The target was a dienelactone hydrolase domain-containing protein from Paenibacillaceae.

Target sequence: MLDDYGLIRVAEREAAYRYAVVAPQCPADLMWPDIRQSTLSILDAVIKKHAIDKGRVFLTGFSMGGNGVWDLAAKTNGIFAAAAPIAGWYNKDEAVHLTSIPIWAFHCEEDDVVPITETESMVQALTDHKGSPRFTRYQGFGHQHSVMYETYSNPALYTWFERNRIDS

Starting minibinder: MVRAYSLRYRAPDGIEIPEQVIFVFDLPPGEPPPITPFLEPGDLVFLLRLDSDEEPEELIEEEEEELDKVFEPIPD

Computed backbone of the complex, before any changes:
């Protein structure tokens, strides 16, 4: 009785806008490039089953996930409106394949697990290929969850994502 | 408000992909999704804006078990 009444009120009060967040699970002994096709198939399944704005498909990830961001962005065309790799790495020779997607890279100066030179090299390579990447350098945290928290909680990230949406 | 749904995916190449969880956030205008508590380090994350006023639909798993992709909600 009371639950039915409460459910009706909750449904009538839903939010002004919605984001779906999909974080696929990578098998323990594999990396994101090893399962690229499966990862993209999962994304496609979500897009087909929900009313997703295909111009607002955004990509981010930290550490191993940041490597996955670079890889998916480099190996796809027209799927992602923008990408934000955090404390990641990639082969800078692939930068030629990344010049058409907006990139905002994040890395901590003191990262002693994934050196910031990994992101610096990618950003430089993108710039050399006439891309316009953004790059935020953090200080003080190293390779820590706080880099991820700082990035994901920053409203500017989501404003930037929406600014780069692909209009039909 | 956040809702969670699960998706079971069978890779065509035989790689065993764990059951996936999809989080949907209902947000006031201008507020970023509070995604961090639902993510682990190393995750690759898709951020997908839902179109207009449509709600995610619950899948009836019995009729779609033979598909490569199945969605089901996880209780709140």
């Amino acid at each position: 009785m009371l639950d039915d009444y409460g459910l009706i009120r909750v449904a009538e009060r839903e939010a002004a806008y919605r984001y779906a967040v999909v974080a696929p699970q990578c098998p323990a002994d594999l990396m994101w490039p090893d399962i690229r096709q499966s990862t993209l198939s999962i994304l496609d399944a979500v897009i087909k089953k929900h009313a997703i704005d295909k111009g607002r498909v955004f990509l981010t990830g930290f550490s191993m996930g940041g490597n996955g961001v670079w890889d998916l962005a480099a190996k796809t065309n027209g799927i992602f409106a923008a990408a934000a790799p955090i404390a990641g790495w990639y082969n800078k020779d692939e930068a030629v394949h990344l010049t058409s997607i907006p990139i905002w890279a994040f890395h901590c100066e003191e990262d002693d697990v994934v050196p910031i030179t990994e992101t610096e090299s990618m950003v430089q390579a993108l710039t050399d290929h006439k891309g316009s990447p953004r790059f935020t350098r953090y200080q003080g945290f190293g390779h820590q969850h706080s880099v991820m928290y700082e990035t994901y909680s920053n409203p500017a990230l989501y404003t930037w994502f929406e600014r780069n949406r692909i209009d039909s | 408000m956040v809702r969670a749904y699960s998706l079971r995916y069978r890779a065509p190449d035989g790689i065993e992909i764990p059951e996936q969880v999809i989080f949907v956030f209902d947000l006031p205008p201008g507020e970023p999704p509070p995604i961090t508590p639902f993510l682990e380090p190393g995750d690759l994350v898709f951020l997908l804006r839902l179109d207009s006023d449509e709600e995610p639909e619950e899948l009836i798993e019995e009729e779609e078990e033979e598909l490569d992709k199945v969605f089901e909600p996880i209780p709140d």

All structures and effects described here were computed, and none was measured by experiment.

## Variant 1

In p.Phe23Ile + p.Leu59Phe, the replaced residues were strand residue Phe23, backbone-paired with target Val21, and helix residue Leu59, which grazed target Lys49. The predicted effect on binding was neutral, and the starting design remained the incumbent. Ile23 kept the pairing, which probably needed no particular side chain, while Phe59 found no steady partner.

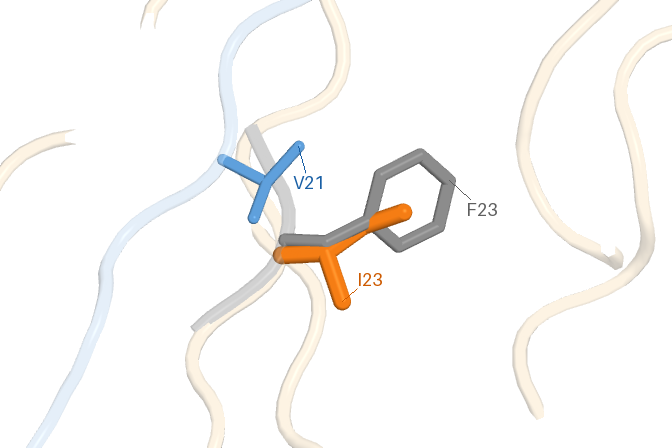
Binder p.Phe23Ile beside target Val21, with the old side chain gray, the new one orange and target residues blue. These views use one predicted model apiece and draw its polar contacts as dashes; only those that persist from model to model count as bonds in the text.

## Variant 2

The pair p.Pro41Ile + p.Asp51Met altered two loop residues: Pro41 lay against target Phe62 and His145, and Asp51 touched and backbone-bonded to target Ala51. The modelled hold on the target became far looser, and the pair was dropped. No reliable binding arrangement emerged. Losing proline's rigidity may have unsettled its loop, but either replacement could have been responsible.

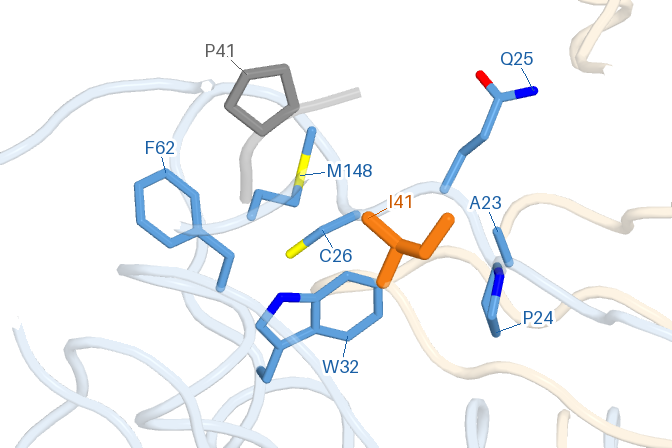
Binder p.Pro41Ile laid onto the earlier pose, near target Trp32, Phe62 and Met148.

## Variant 3

Replacement p.Glu19Asp shortened a strand residue whose backbone hydrogen-bonded to target Gln25. Predicted binding stayed put, as did the incumbent. Asp19 kept both the bond and the negative charge, which may explain why little changed.

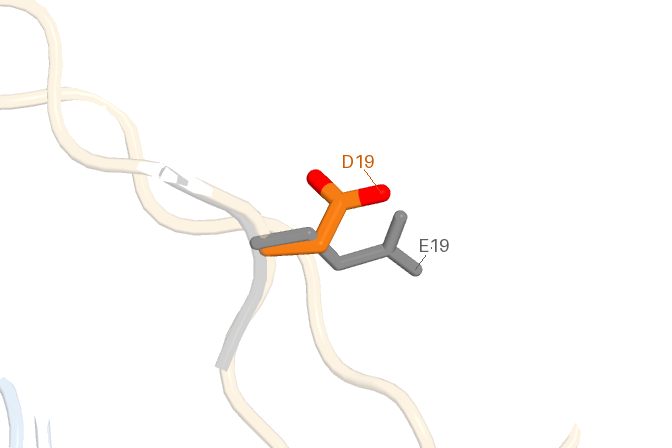
Binder p.Glu19Asp, with no target residue close enough to draw.

## Variant 4

With p.Lys69Trp, a bulky aromatic replaced a helix lysine that rested on target Ala45. The computed result was unfavorable, and Lys69 stayed. Trp69 reached target Ser41, Ile42 and Ala45, hydrogen-bonding to the serine, but binder Tyr9 lost its packing on target Ser38, Ser41 and Ile42. The two aromatics seemingly competed for one patch of helix.

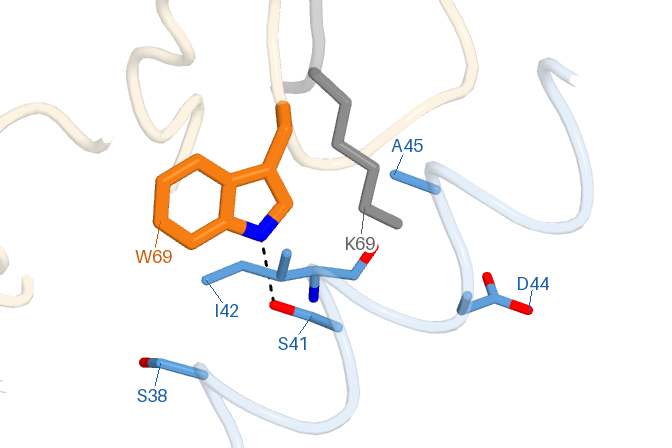
Binder p.Lys69Trp with target Ser41, Ile42 and Ala45.

## Variant 5

Replacement p.Val45Tyr enlarged a strand residue that touched target Thr60 and paired with its backbone. The variant was predicted to bind more weakly than the incumbent and was discarded. Tyr45 kept Thr60 and added target Val21, Ala23 and Tyr152, but binder Ile35 came off Val21, and binder Glu19 and Glu31 lost backbone hydrogen bonds. The ring probably gained its contacts by crowding its neighbors.

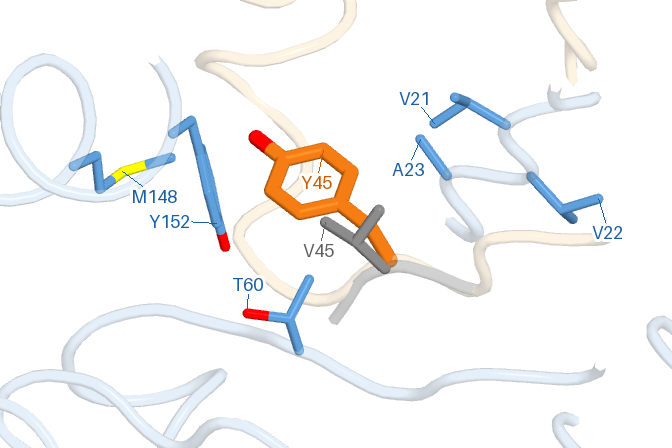
Binder p.Val45Tyr among target Val21, Ala23, Thr60 and Tyr152.

## Variant 6

Next, p.Ser52Leu modified a loop serine with no steady target contact. Predicted affinity held steady, and the serine was retained. Leu52 did reach target Tyr17, but this contact was perhaps too peripheral to matter.

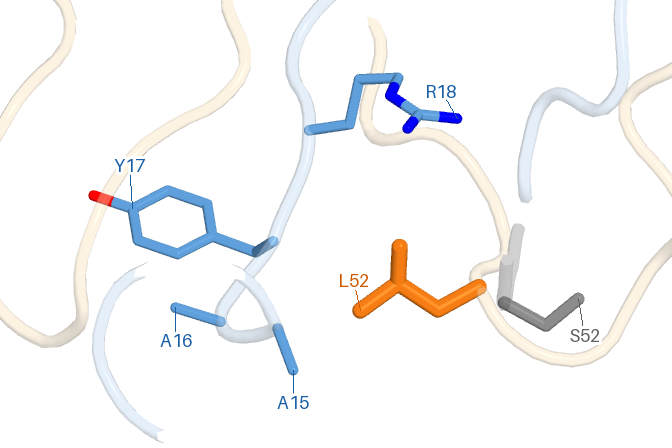
Binder p.Ser52Leu near target Tyr17 and Arg18.

## Variant 7

In p.Tyr9Val + p.Leu27Phe, strand residue Tyr9 had covered target Ser38, Ser41 and Ile42, hydrogen-bonding to Ser41, and loop residue Leu27 had packed and backbone-paired with target Tyr17. The modelled effect was neutral, so neither replacement was kept. Val9 retained only its packing on Ser41 and Ile42, and Phe27 moved to target Tyr19. New contacts elsewhere, including binder Leu7 on target Ala45, may have offset the lost hydrogen bonds.

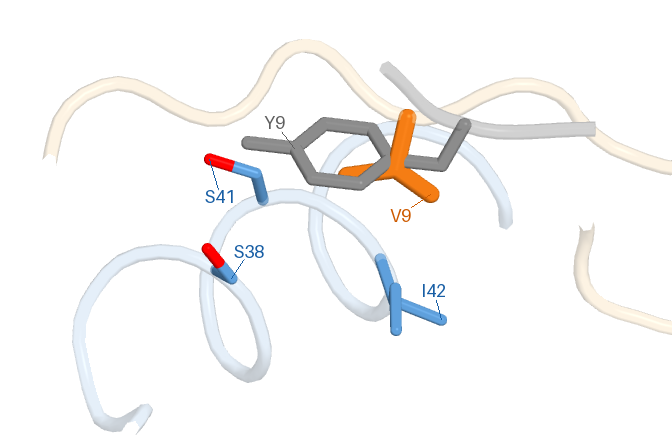
Binder p.Tyr9Val with target Ser38, Ser41 and Ile42.

## Variant 8

The pair p.Pro33Asn + p.Leu48Lys replaced a loop proline lying on target Tyr19 and Tyr158, and a strand leucine nestled among target Ala20, Leu43, Val46, Ile52 and Val57. The predicted hold loosened drastically, and the incumbent stood. The complex could not be modelled with confidence. Burying a charge among nonpolar residues is costly, which made Lys48 a plausible cause, although it was never tested alone.

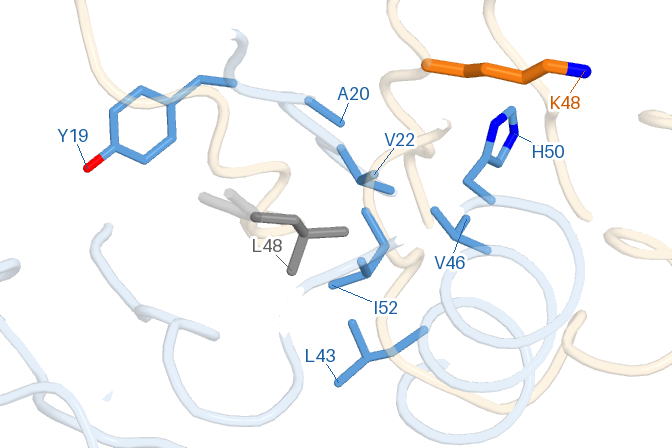
Binder p.Leu48Lys laid onto the earlier pose, among target Ala20, Leu43, Val46 and Ile52.

## Variant 9

In p.Pro32Ala + p.Glu63Phe, loop residue Pro32 had touched target Pro155 and Tyr158, whereas helix residue Glu63 had no steady partner. Computed binding went up, and this variant became the incumbent. Ala32 kept the old contacts and added target Ser153, while Phe63 settled on target Ala20, Val46 and Ile52. Covering that hydrophobic patch plausibly outweighed the packing that binder Tyr9 lost, though the credit could not be divided between the replacements.

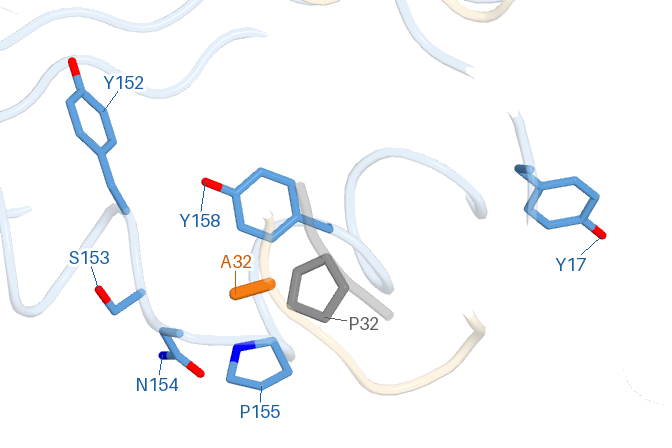
Binder p.Pro32Ala near target Ser153, Pro155 and Tyr158.

## Variant 10

The combination p.Glu19Asp + p.Phe46His altered two strand residues. Glu19 was backbone-paired with target Gln25, and Phe46 was enclosed by target Val22, Pro24, Thr39, Leu43, Leu59, Leu72 and Phe80. The prediction was strongly unfavorable, and both replacements were rejected. No dependable pose was found. Since Asp19 alone had been neutral in the starting design, the likelier cause was polar histidine in an oily pocket.

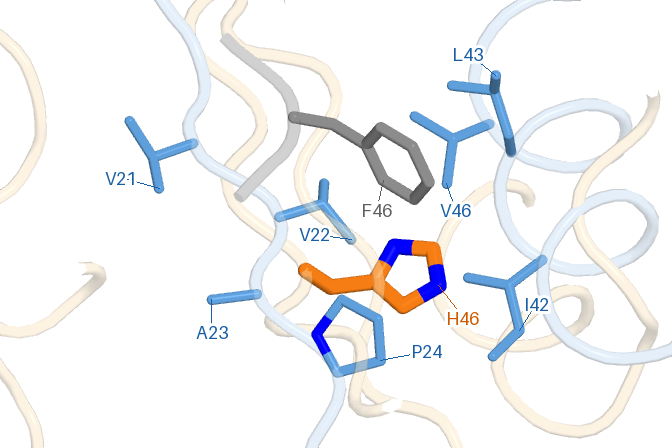
Binder p.Phe46His laid onto the earlier pose, near target Val22, Pro24 and Leu43.

## Variant 11

Replacement p.Glu54Ser trimmed a loop residue whose backbone hydrogen-bonded to target Arg18. Variant and incumbent were predicted to bind about equally, so Glu54 stayed. Ser54 preserved the bond, suggesting that the carboxylate contributed little.

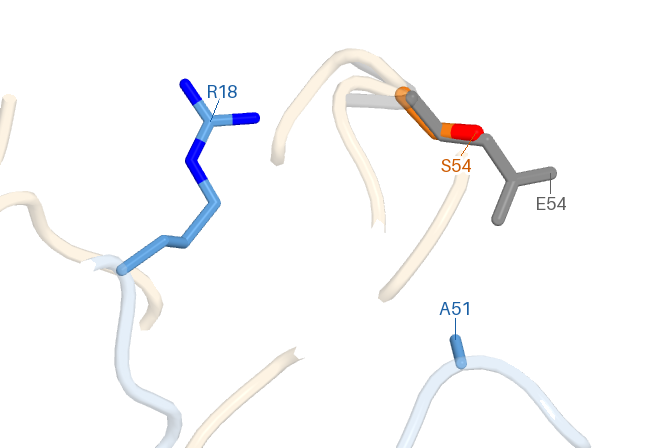
Binder p.Glu54Ser with target Arg18 and Ala51.

## Variant 12

Through p.Asp13Ser + p.Ala32Asn, two loops were modified: Asp13 had brushed target Ser38, and Ala32 had sat on target Ser153, Pro155 and Tyr158. Modelled affinity fell, and the pair was set aside. Ser13 had no steady contact, and Asn32 added a hydrogen bond to the Ser153 backbone. Binder Val24 and Leu27, however, lost target Arg18 and Tyr158, respectively. Those losses may have outweighed the bond, but neither replacement could be singled out.

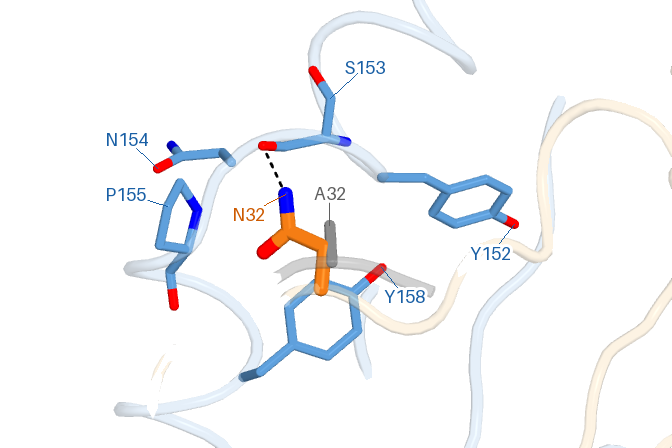
Binder p.Ala32Asn near target Ser153, Pro155 and Tyr158.

## Variant 13

Replacement p.Phe23Gln put a polar side chain on a strand residue that now packed against target Val21 as well as pairing with it. The predicted effect was neutral, leaving the incumbent in place. Gln23 lost the packing but kept the backbone bond, as Ile23 had, again suggesting that the main chain mattered most here.

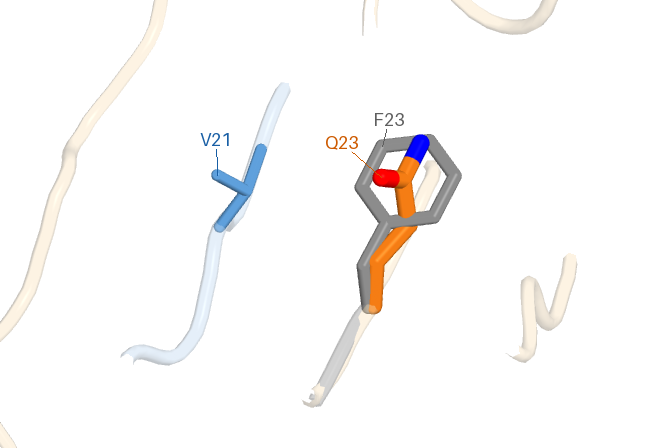
Binder p.Phe23Gln beside target Val21.

## Variant 14

With p.Glu64Val, the binder's helix lost a charged residue that had no steady target contact. The computed hold became tighter, making this the new incumbent. Val64 had no steady contact either, so direct interactions did not explain the gain. Binder Leu67 newly reached target Val46, perhaps because the helix had shifted.

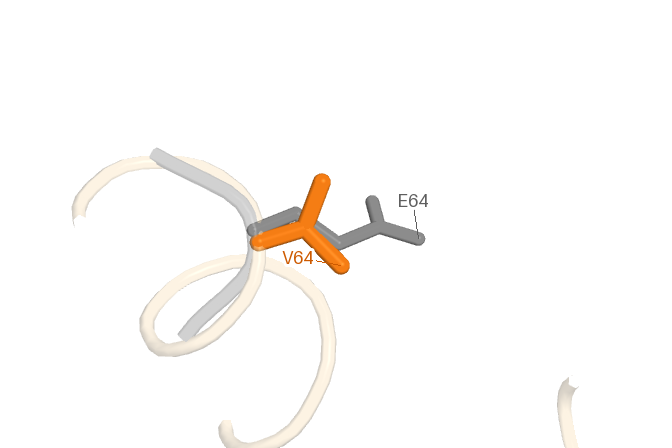
Binder p.Glu64Val, with no target residue close enough to draw.

## Variant 15

The pair p.Ile22Leu + p.Asp43Val changed strand residue Ile22, which rested on target Val22, and loop residue Asp43, which only skimmed target residues such as Trp32 and Phe62. Predicted binding went down, and neither was adopted. Val43 gained a backbone bond with Phe62, but Leu22 left Val22 and merely grazed target Val21. The lost packing may have contributed, since β-branched isoleucine generally suits strands better than leucine, but the effects were not separated.

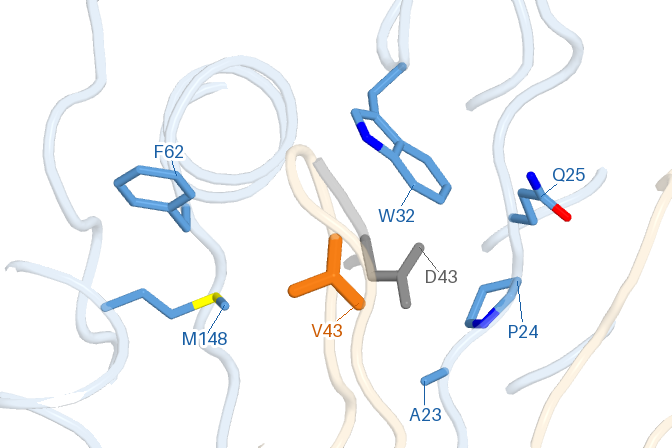
Binder p.Asp43Val near target Gln25, Trp32 and Phe62.

## Variant 16

Replacement p.Glu66Tyr removed a helix glutamate that touched target Ala45 and formed a salt bridge with target Lys49. The modelled result was unfavorable, so Glu66 remained. Tyr66 lay along target Ala45, Lys48 and Lys49, but the salt bridge was gone and binder Leu67 slipped off target Val46. Extra packing apparently did not compensate beside these positive charges.

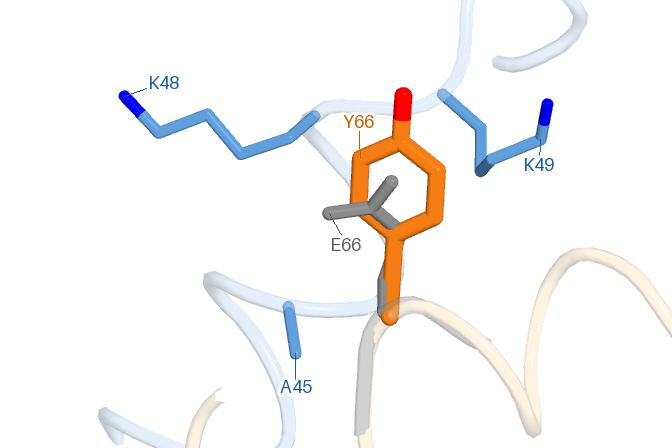
Binder p.Glu66Tyr with target Ala45, Lys48 and Lys49.

## Variant 17

In p.Glu19Leu, a hydrophobic side chain replaced the strand glutamate that touched and backbone-paired with target Gln25. The variant was predicted to bind more tightly than the incumbent and took its place. Leu19 packed on target Pro24, and binder Tyr9 regained target Ser38 and Ile42. The strand appeared to slide by one residue, with binder Pro18 now pairing with Gln25. Leucine probably suited the nonpolar surface around Pro24 better than glutamate or aspartate could.

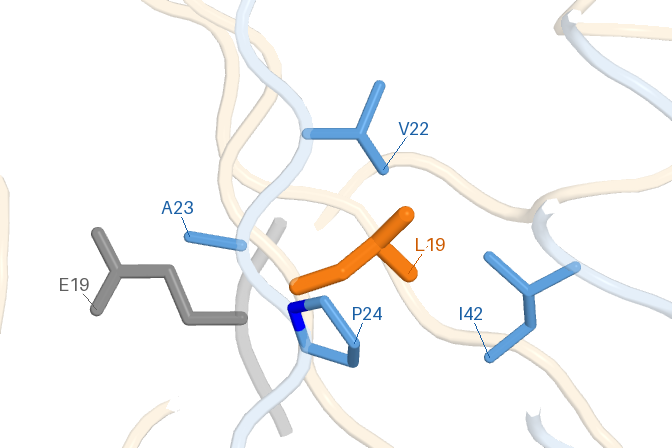
Binder p.Glu19Leu near target Val22, Pro24 and Ile42, with the old binder laid onto the new pose.

## What the predictions favored

The best design carried p.Glu19Leu + p.Pro32Ala + p.Glu63Phe + p.Glu64Val. It had a confidently modelled interface and was predicted to bind far better than the start.

Final minibinder: MVRAYSLRYRAPDGIEIPLQVIFVFDLPPGEAPPITPFLEPGDLVFLLRLDSDEEPEELIEEFVEELDKVFEPIPD

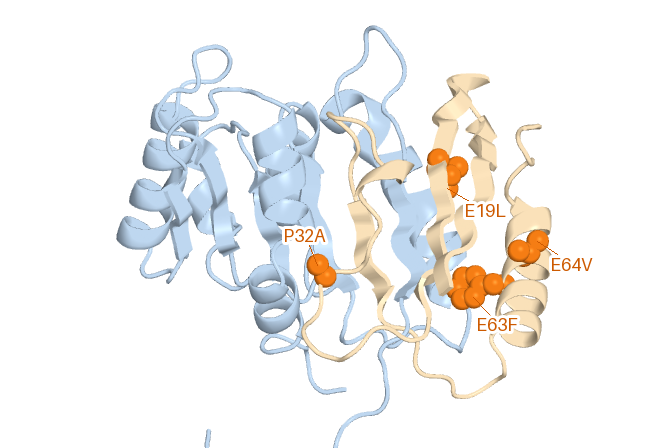
The final complex, with the target pale blue, the binder pale orange and side chains that differ from the start as orange spheres.

The predictions favored a binder whose strands, around positions 18–24 and 45–49, paired with the target's backbone around residues 19–25 and 56–60. Within that frame, binder Phe46 and Leu48 filled hydrophobic pockets, and valine suited position 45 better than tyrosine. The preferred design also placed nonpolar binder residues on nonpolar patches: Leu19 on target Pro24, Phe63 on target Val46 and Ile52, Ala32 and Pro33 on target Tyr158, and Pro41 on target Phe62. An acidic residue was favored near target Lys49, and valine at binder position 64 helped for unclear reasons. Binder positions 23, 52 and 54 tolerated the replacements tried.

The predictions argued against polar or charged side chains in the pockets at binder positions 46 and 48, although both lessons came from paired replacements. They also disfavored large aromatics at binder positions 45, 66 and 69, where new contacts came at the expense of existing ones.